# Designing a minibinder against a bacterial pyridoxamine 5'-phosphate oxidase N-terminal domain-containing protein

Target sequence: MIIDYQKLEQETVEMLENNKIWVLSTSFIDKITSRSMSIVHMGMDIYFQTNKKYTKYIQMTKNPNVTLCTGNISIEGTAQEIGSWKDEKNKDIMELYKSKHLSSYNRYGDLDGQVVFKITPKKVSYWKYSSADGEPYREIFYVDRKMAERIEF

Starting binder sequence: GMSFDEFLDFAERHPEKFPGEHAEEPGVDSPEGRAYYRSIYEDVKANIDNPAFRSEYNLTDADVEEFRRS

A model of the two together, with the target as the first chain:
């Protein structure tokens, strides 16, 4: 059943604002790895920092397809390195990061090789329960098609 | 309060609360991984009463009580 895309997109923006740590899954060929990431967002665009030495960096540069999940929401998207932590074009993103993740900001801010990634969502999925009968259902939206649907069990 | 070994157990049970760049690599069984978790543990001890710190790591009242009870 087709449902309101804009309403579900706004719900997702609120989930990003209210949940500061998400599990990021990355992969290349048969190896899948996951870890918690401190994130910030501007609308539906999602940002975090990492270091070039880590498995997640290597995997994302070879395969940009990633997922972010927390609670009842899963976000599939593509990862793009958008430059170093100290790059002037990332100044606003890193000030936002500092405001939300001060201890993380201070822990990593002077390290070599710190970079910023942007995750662009493609598909967002929710697992929900009906208020009427308690039955589970999914709500899914597709960013490229601007289309959302509800799927019953 | 919670010992470092108890914190490592807590962090293992709650991977969603502590971003784990160093927990993945080189891991908790390495000197570098243990130093990373020691750094977070010291931050938690110093800041557990700070609401902004609790919000940064999504720490619940139950989590805080567990840290204090140990």
């Amino acid at each position: 059943m087709i449902i309101d895309y804009q309403k579900l997109e706004q719900e997702t923006v609120e989930m990003l604002e209210n949940n500061k740590i998400w599990v990021l899954s990355t992969s290349f060929i048969d190896k899948i790895t996951s870890r918690s990431m401190s994130i910030v967002h501007m609308g539906m665009d999602i940002y975090f920092q990492t270091n070039k030495k880590y498995t997640k960096y290597i995997q994302m540069t070879k395969n940009p397809n990633v997922t972010l999940c927390t609670g009842n929401i899963s976000i599939e998207g593509t990862a793009q390195e958008i430059g170093s932590w100290k790059d002037e074009k990332n100044k606003d993103i890193m000030e936002l990061y500092k405001s939300k993740h001060l201890s993380s900001y201070n822990r990593y801010g002077d390290l070599d090789g710190q970079v910023v990634f942007k995750i662009t969502p493609k598909k967002v999925s929710y697992w929900k329960y009906s208020s009427a009968d308690g039955e589970p259902y999914r709500e899914i939206f597709y960013v490229d098609r601007k289309m959302a649907e509800r799927i019953e069990f | 309060g919670m010992s470092f070994d108890e914190f490592l157990d807590f962090a293992e049970r709650h991977p969603e609360k502590f971003p784990g760049e160093h927990a993945e690599e080189p891991g908790v069984d390495s000197p570098e991984g243990r130093a990373y978790y020691r750094s977070i543990y010291e931050d938690v001890k110093a800041n557990i009463d700070n609401p902004a710190f609790r919000s940064e790591y999504n720490l619940t009242d139950a989590d805080v009580e567990e840290f204090r009870r140990s």

Every structure and every effect on binding described here is computed rather than measured.

## Step 1: P19L

What happens when P19L puts leucine in place of a proline in a binder loop? The variant ranks lower than the starting design, which remains the template, the best design so far and the basis for the next mutation. Neither has a reliable placement on the target, so contacts cannot explain the drop.

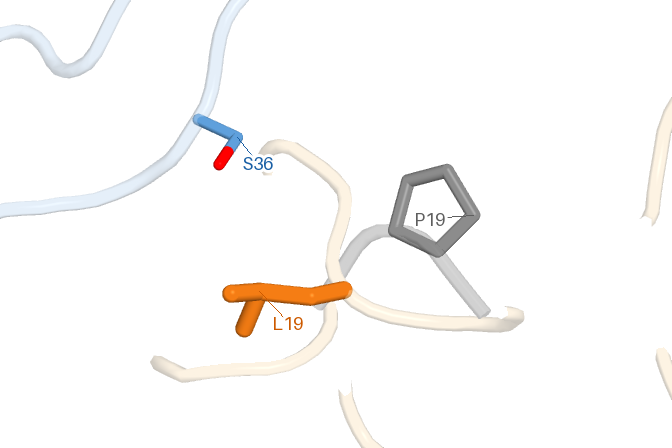
P19L near target S36, with the old binder laid onto the new pose, the old side chain in gray, the new one in orange and the target residue in blue. In every panel, a dashed line is a polar contact in that particular model; only those that persist from model to model count as bonds in the text.

## Step 2: E16A and E56G

How does the binder fare without two of its glutamates, through E16A in the loop and E56G in helix 4? The pair is predicted to be harmful and is dropped. Glycine tends to destabilize helices, which may contribute, but the pose is still uncertain and the two effects cannot be separated.

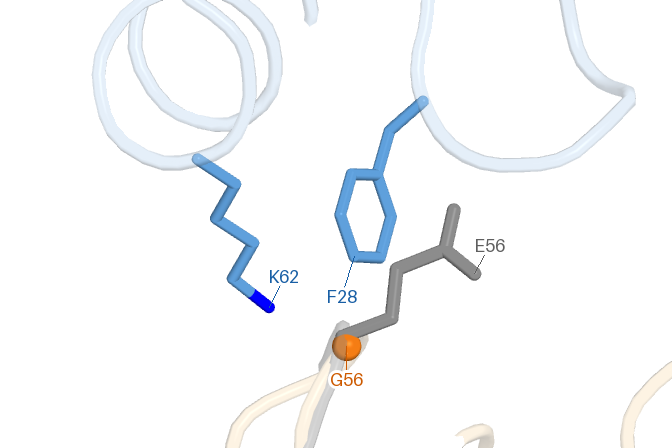
E56G with target F28 and K62, the old binder overlaid on the new pose.

## Step 3: S55D

Does it matter if S55D adds a negative charge to binder helix 4? The mutation is predicted to be harmless, ranking about level with the template. The binder still finds no definite position, and serine stays.

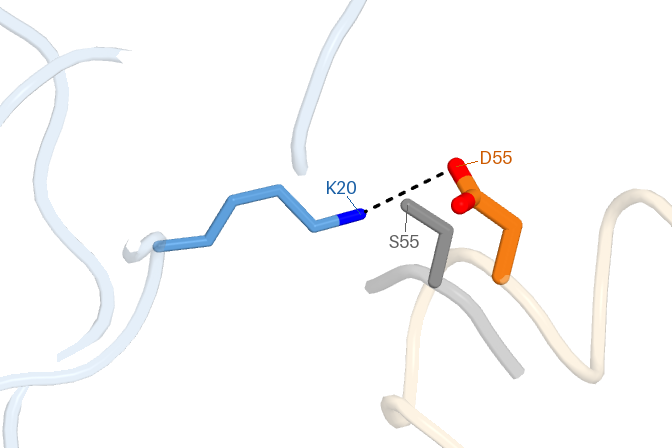
S55D beside target K20.

## Step 4: F18P and Y57F

What if F18P stiffens the binder loop while Y57F removes a hydroxyl from helix 4? Together they are predicted to diminish binding, so neither is kept. With no dependable pose before or after, the cause remains open.

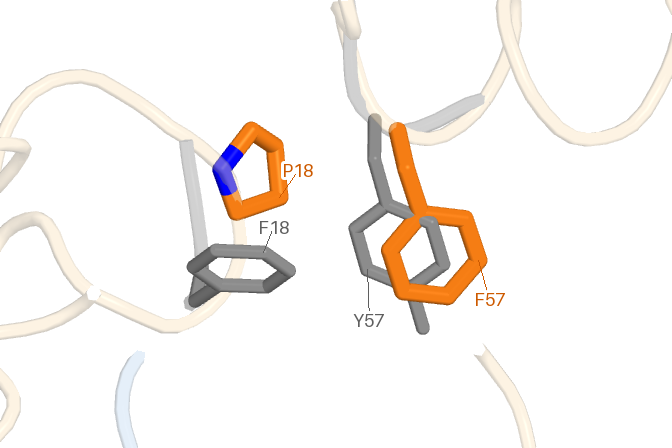
F18P and Y57F, with the old binder laid onto the new pose and no target residue near enough to draw.

## Step 5: E24Q

What comes of E24Q, which neutralizes a side chain in binder helix 2 while keeping its size? The ranking hardly moves, and the template stands. The placement is too uncertain to say what either side chain touches.

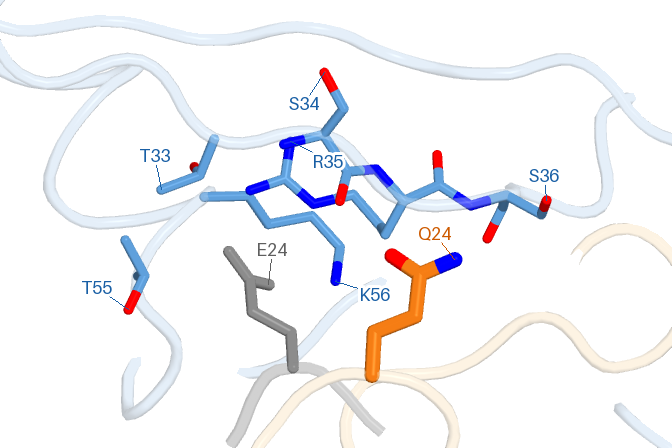
E24Q among target T33, S34, R35, S36, T55 and K56.

## Step 6: H22D and Y57F

How does Y57F do when paired with H22D, a new acid in binder helix 2? This combination ranks lower and is set aside, again without trustworthy contacts to explain why. Y57F has now appeared in two poorer variants, but its partner could be responsible each time.

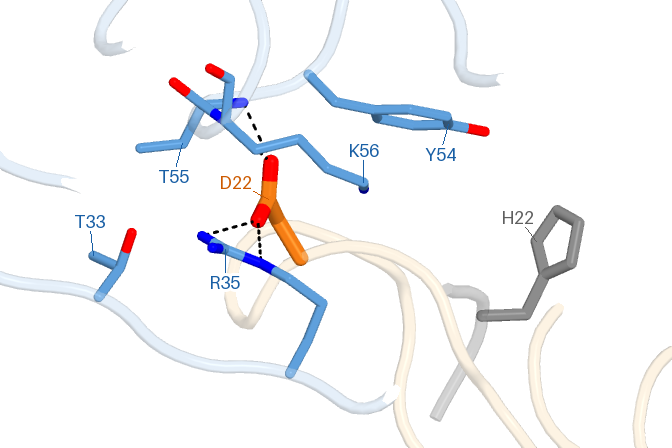
H22D with target T33, R35, Y54, T55 and K56, the old binder overlaid on the new pose.

## Step 7: E25I

What does E25I do by exchanging an acid in binder helix 2 for a branched hydrocarbon? It is predicted to be harmful, and glutamate stays. Both poses are unresolved, so the loss cannot be traced to a contact.

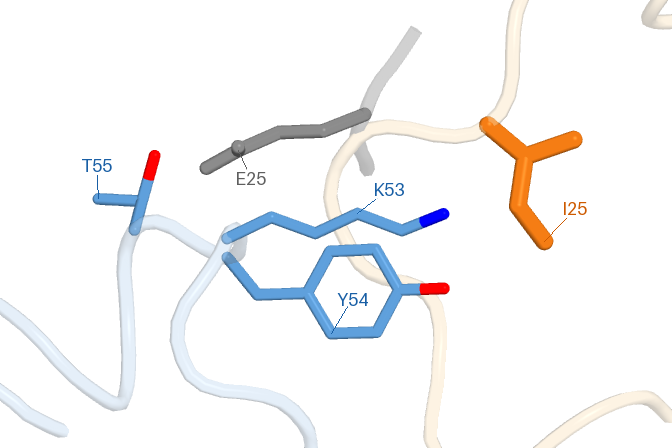
E25I near target K53, Y54 and T55.

## Step 8: G20S and P26H

What follows from G20S in the binder loop together with P26H in helix 2? The pair is predicted to boost binding, and this variant becomes the template.

For the first time the binder has a well-defined pose. Its S20 hydrogen-bonds with S36 on a target strand, with the backbone and hydroxyl of both residues taking part. Serine suits such a site because its hydroxyl lies close to the main chain, letting both reach the same partner. Binder H26 makes no lasting target contact, though removing a proline may help its helix. The contacts suggest a role for G20S, but neither mutation is tested alone.

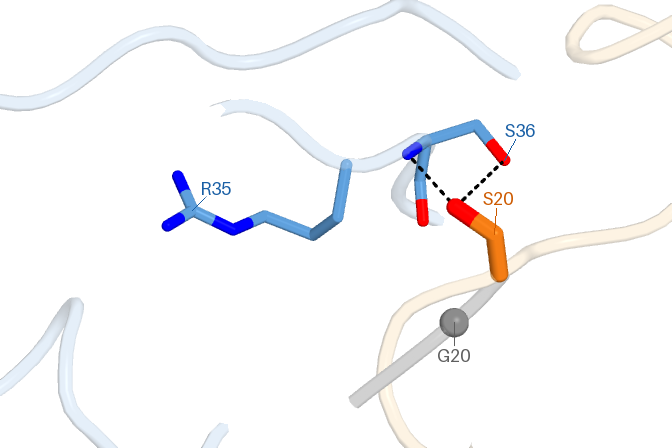
G20S beside target R35 and S36.

## Step 9: F18W and P19T

How does the same loop respond to a larger ring from F18W and a small polar side chain from P19T? The variant ranks far lower and is discarded.

In the template, the backbone of binder F18 hydrogen-bonds to target S36, and binder P19 rests against target I21. After the mutations, the pose is no longer reliable. Extra bulk or the loss of proline's rigidity may disturb the loop's fit along the strand.

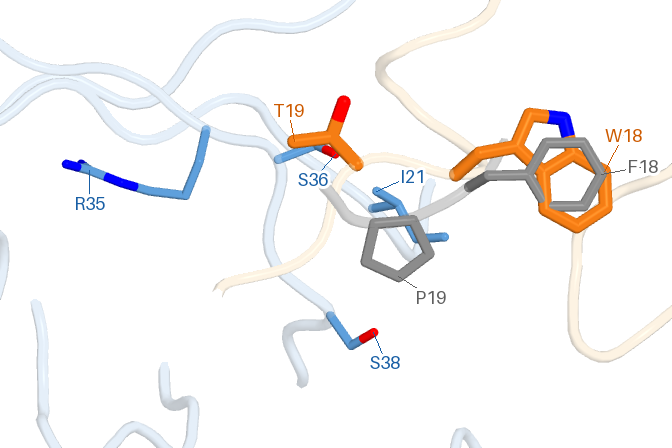
F18W and P19T with target I21, R35, S36 and S38, the variant laid onto the earlier pose.

## Step 10: E56H

What is the effect of E56H, an imidazole for a carboxylate in binder helix 4? It is predicted to diminish binding sharply, so the template is unchanged.

Binder E56 lies against target H101 and S103 and hydrogen-bonds to the backbone and side chain of that serine. With histidine, the binder loses its defined placement. These target residues lie near the start of a helix, where exposed backbone NH groups favor a carboxylate, and histidine probably cannot fill that role.

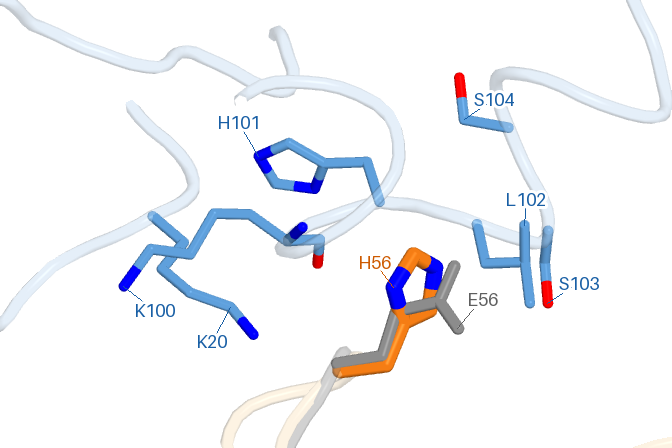
E56H with target K20 and K100 through S104, the variant laid onto the earlier pose.

## Step 11: P19N and E24Q

Where do two new amides, from P19N and E24Q, leave the binder? The pair is predicted to be harmless but brings no gain, and it is not carried forward.

Binder N19 trades proline's packing against target I21 for a hydrogen bond to target S38. Binder Q24 still lies along target R35 but lacks the salt bridge, and binder F18 and S20 give up some hydrogen bonding to target S36. The new bond may offset these losses, or the lost contacts may matter little.

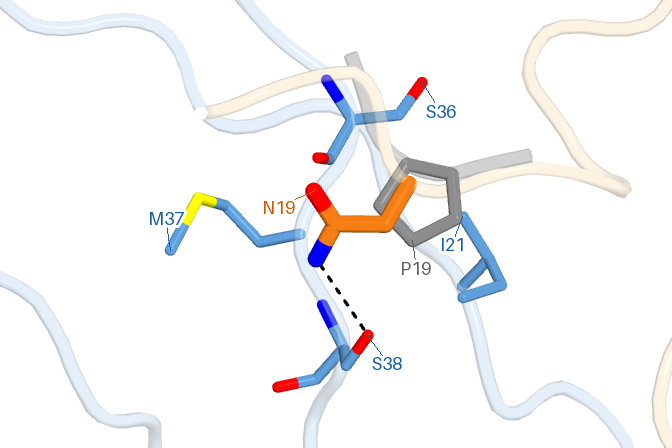
P19N among target I21, S36, M37 and S38.

## Step 12: E12Q and I40L

What about two conservative mutations, E12Q in binder helix 1 and I40L in helix 3? The design ranks far higher and takes over as the template.

Binder I40 only grazes target R107, whereas L40 settles against it. Leucine branches farther from the backbone, which may fit the hydrocarbon stretch of arginine better, and it also favors helices. Binder position 12 has no persistent target contact in either form. I40L offers the more visible explanation, although E12Q could contribute through charge or folding.

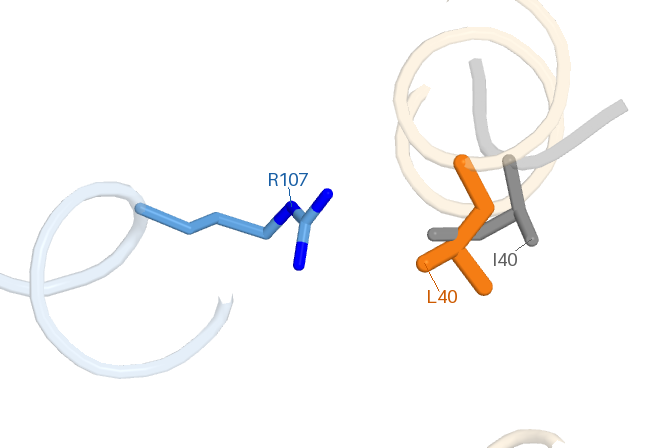
I40L beside target R107.

## Step 13: E56Q

What happens when E56Q keeps the shape of the binder's glutamate but removes its charge? The mutation is predicted to be very harmful and is rejected.

In this template, binder E56 hydrogen-bonds to the backbones of target S103 and S104 and to the S103 hydroxyl. Glutamine leaves the whole pose in doubt. Since histidine does the same, the site appears to need the carboxylate, whose oxygens can both accept hydrogen bonds.

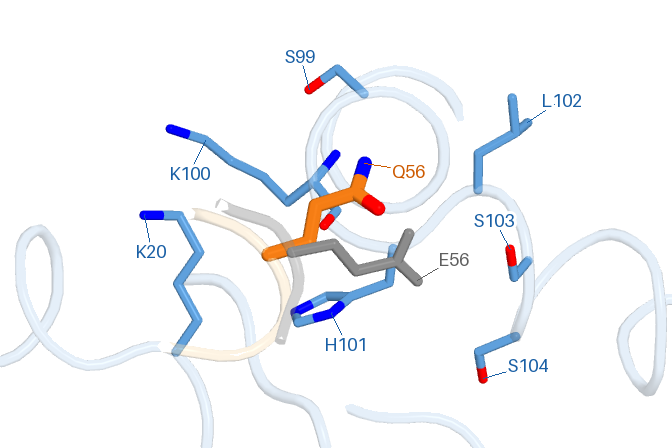
E56Q with target K20 and S99 through S104.

## Step 14: E25T and F53Y

How do a shorter side chain from E25T and an added hydroxyl from F53Y affect the binder? They rank far lower together, and the template holds.

Binder E25 leans on target Y54 and hydrogen-bonds to the backbone and hydroxyl of target T55, while binder F53, in helix 4, just brushes target S103. The variant has no convincing placement. Threonine may be too short to replace glutamate's bonds, which would fit the earlier drop with E25I, but F53Y may share the blame.

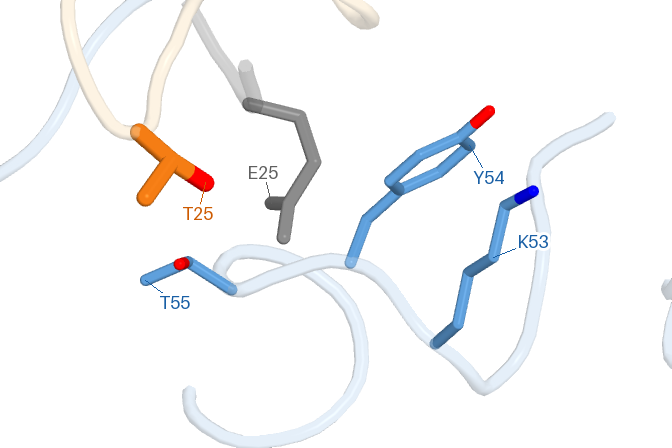
E25T near target K53, Y54 and T55.

## Step 15: E24D and S55E

What if E24D shortens one binder acid while S55E introduces another? Predicted binding diminishes greatly, so both are left behind.

Binder D24 keeps the packing and salt bridge with target R35. Binder position 55 still hydrogen-bonds to target K20, now through its backbone instead of its side chain. These modest differences do not account for so large a fall.

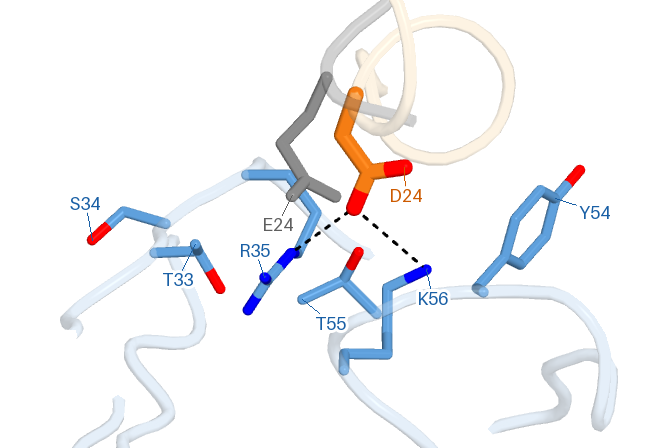
E24D among target T33, S34, R35, Y54, T55 and K56.

## Step 16: H22L

What results when H22L makes a polar position in binder helix 2 hydrophobic? The mutation is predicted to be helpful and joins the template.

Binder H22 hydrogen-bonds to target Y54 and Y108 and packs against the latter. L22 gives up those bonds and nestles against both tyrosines, while binder F53 comes into fuller contact with target S103. Covering the aromatic rings with a nonpolar side chain seems to be worth more here than bonding to their hydroxyls.

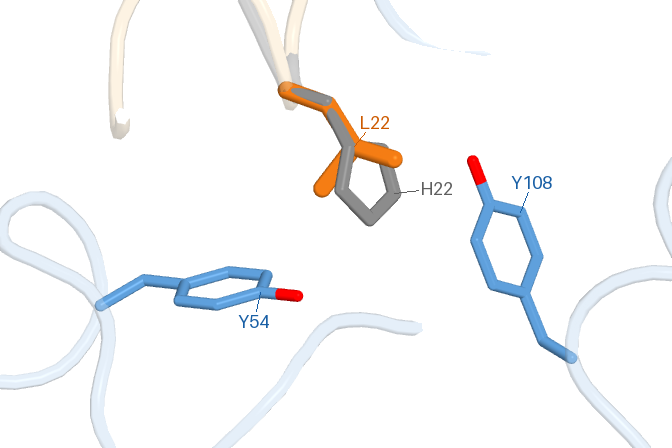
H22L with target Y54 and Y108.

## Step 17: S20W and L22I

How does the binder take S20W, a large ring in the loop, combined with L22I, a shift in branching? The variant ranks far below the template and is not kept.

Binder I22 still contacts target Y54 and Y108. Binder W20 spreads over target S34, R35 and S36, but most of serine's hydrogen bonding to S36 disappears, including the pairing between backbones. That loss is the likelier cause, though a cost from isoleucine cannot be excluded.

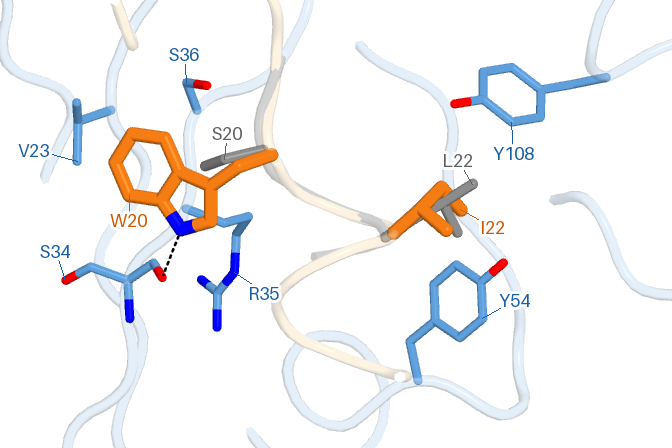
S20W and L22I with target V23, S34, R35, S36, Y54 and Y108.

## Step 18: L22D and Y57F

What happens when L22D places a charge in binder helix 2, alongside Y57F in helix 4? The pair is predicted to be strongly harmful, and the template stays.

Binder D22 still touches target Y54 and Y108, and adds a hydrogen bond to target T50 and a salt bridge with target K56. Its neighbors rearrange, however: binder E21 takes over the backbone pairing with target S36 from binder S20 and bonds to target S38, losing its contacts with target R35 and T50. Binder F57 meets target S103 as tyrosine does. Partly burying a charge and shifting the loop may cost more than the new bonds return, although Y57F is never tested alone.

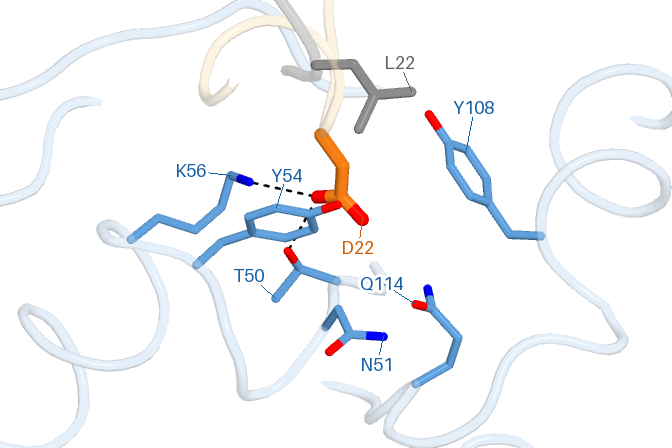
L22D among target T50, N51, Y54, K56, Y108 and Q114.

## The final design and what the target favors

The best design overall is the template from step 16, which carries E12Q, G20S, H22L, P26H and I40L. It ranks far higher than the start and has a confidently predicted interface.

Final binder sequence: GMSFDEFLDFAQRHPEKFPSELAEEHGVDSPEGRAYYRSLYEDVKANIDNPAFRSEYNLTDADVEEFRRS

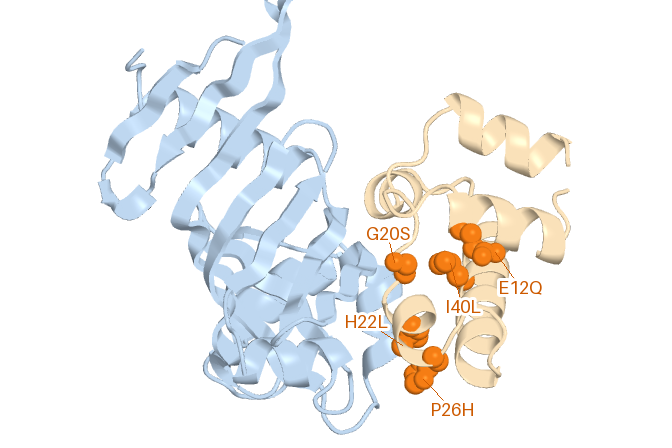
The final complex, with the target in pale blue, the binder in pale orange and the side chains that differ from the start as orange spheres.

Along the target's strands, the predictions favor a small hydrogen-bonding residue at binder position 20, where serine pairs with target S36, and leucine at position 22 against target Y54 and Y108. Glutamates surround this patch. Binder E21 forms a salt bridge with target K56 and a hydrogen bond with target T50, binder E25 bonds to target T55, and binder E24 pairs with target R35, though that last charge appears dispensable alongside P19N.

At the target's helix, the clearest preference is for glutamate at binder position 56, which meets the backbone of target L102, S103 and S104. Binder F53 and Y57 add aromatic packing against target S103, and binder S55 bonds to target K20. Target R107 takes packing from binder Y36 and a salt bridge from binder D43. Leucine at binder position 40 is favored together with E12Q, although its contact with R107 is not evident in the final model.

Above all, the predictions argue against replacing binder E56. With less certainty, because the evidence comes mostly from paired mutations, they also disfavor bulk at binder position 20, aspartate at 22, beta-branched residues at 25 and the pairs F18W with P19T and E24D with S55E.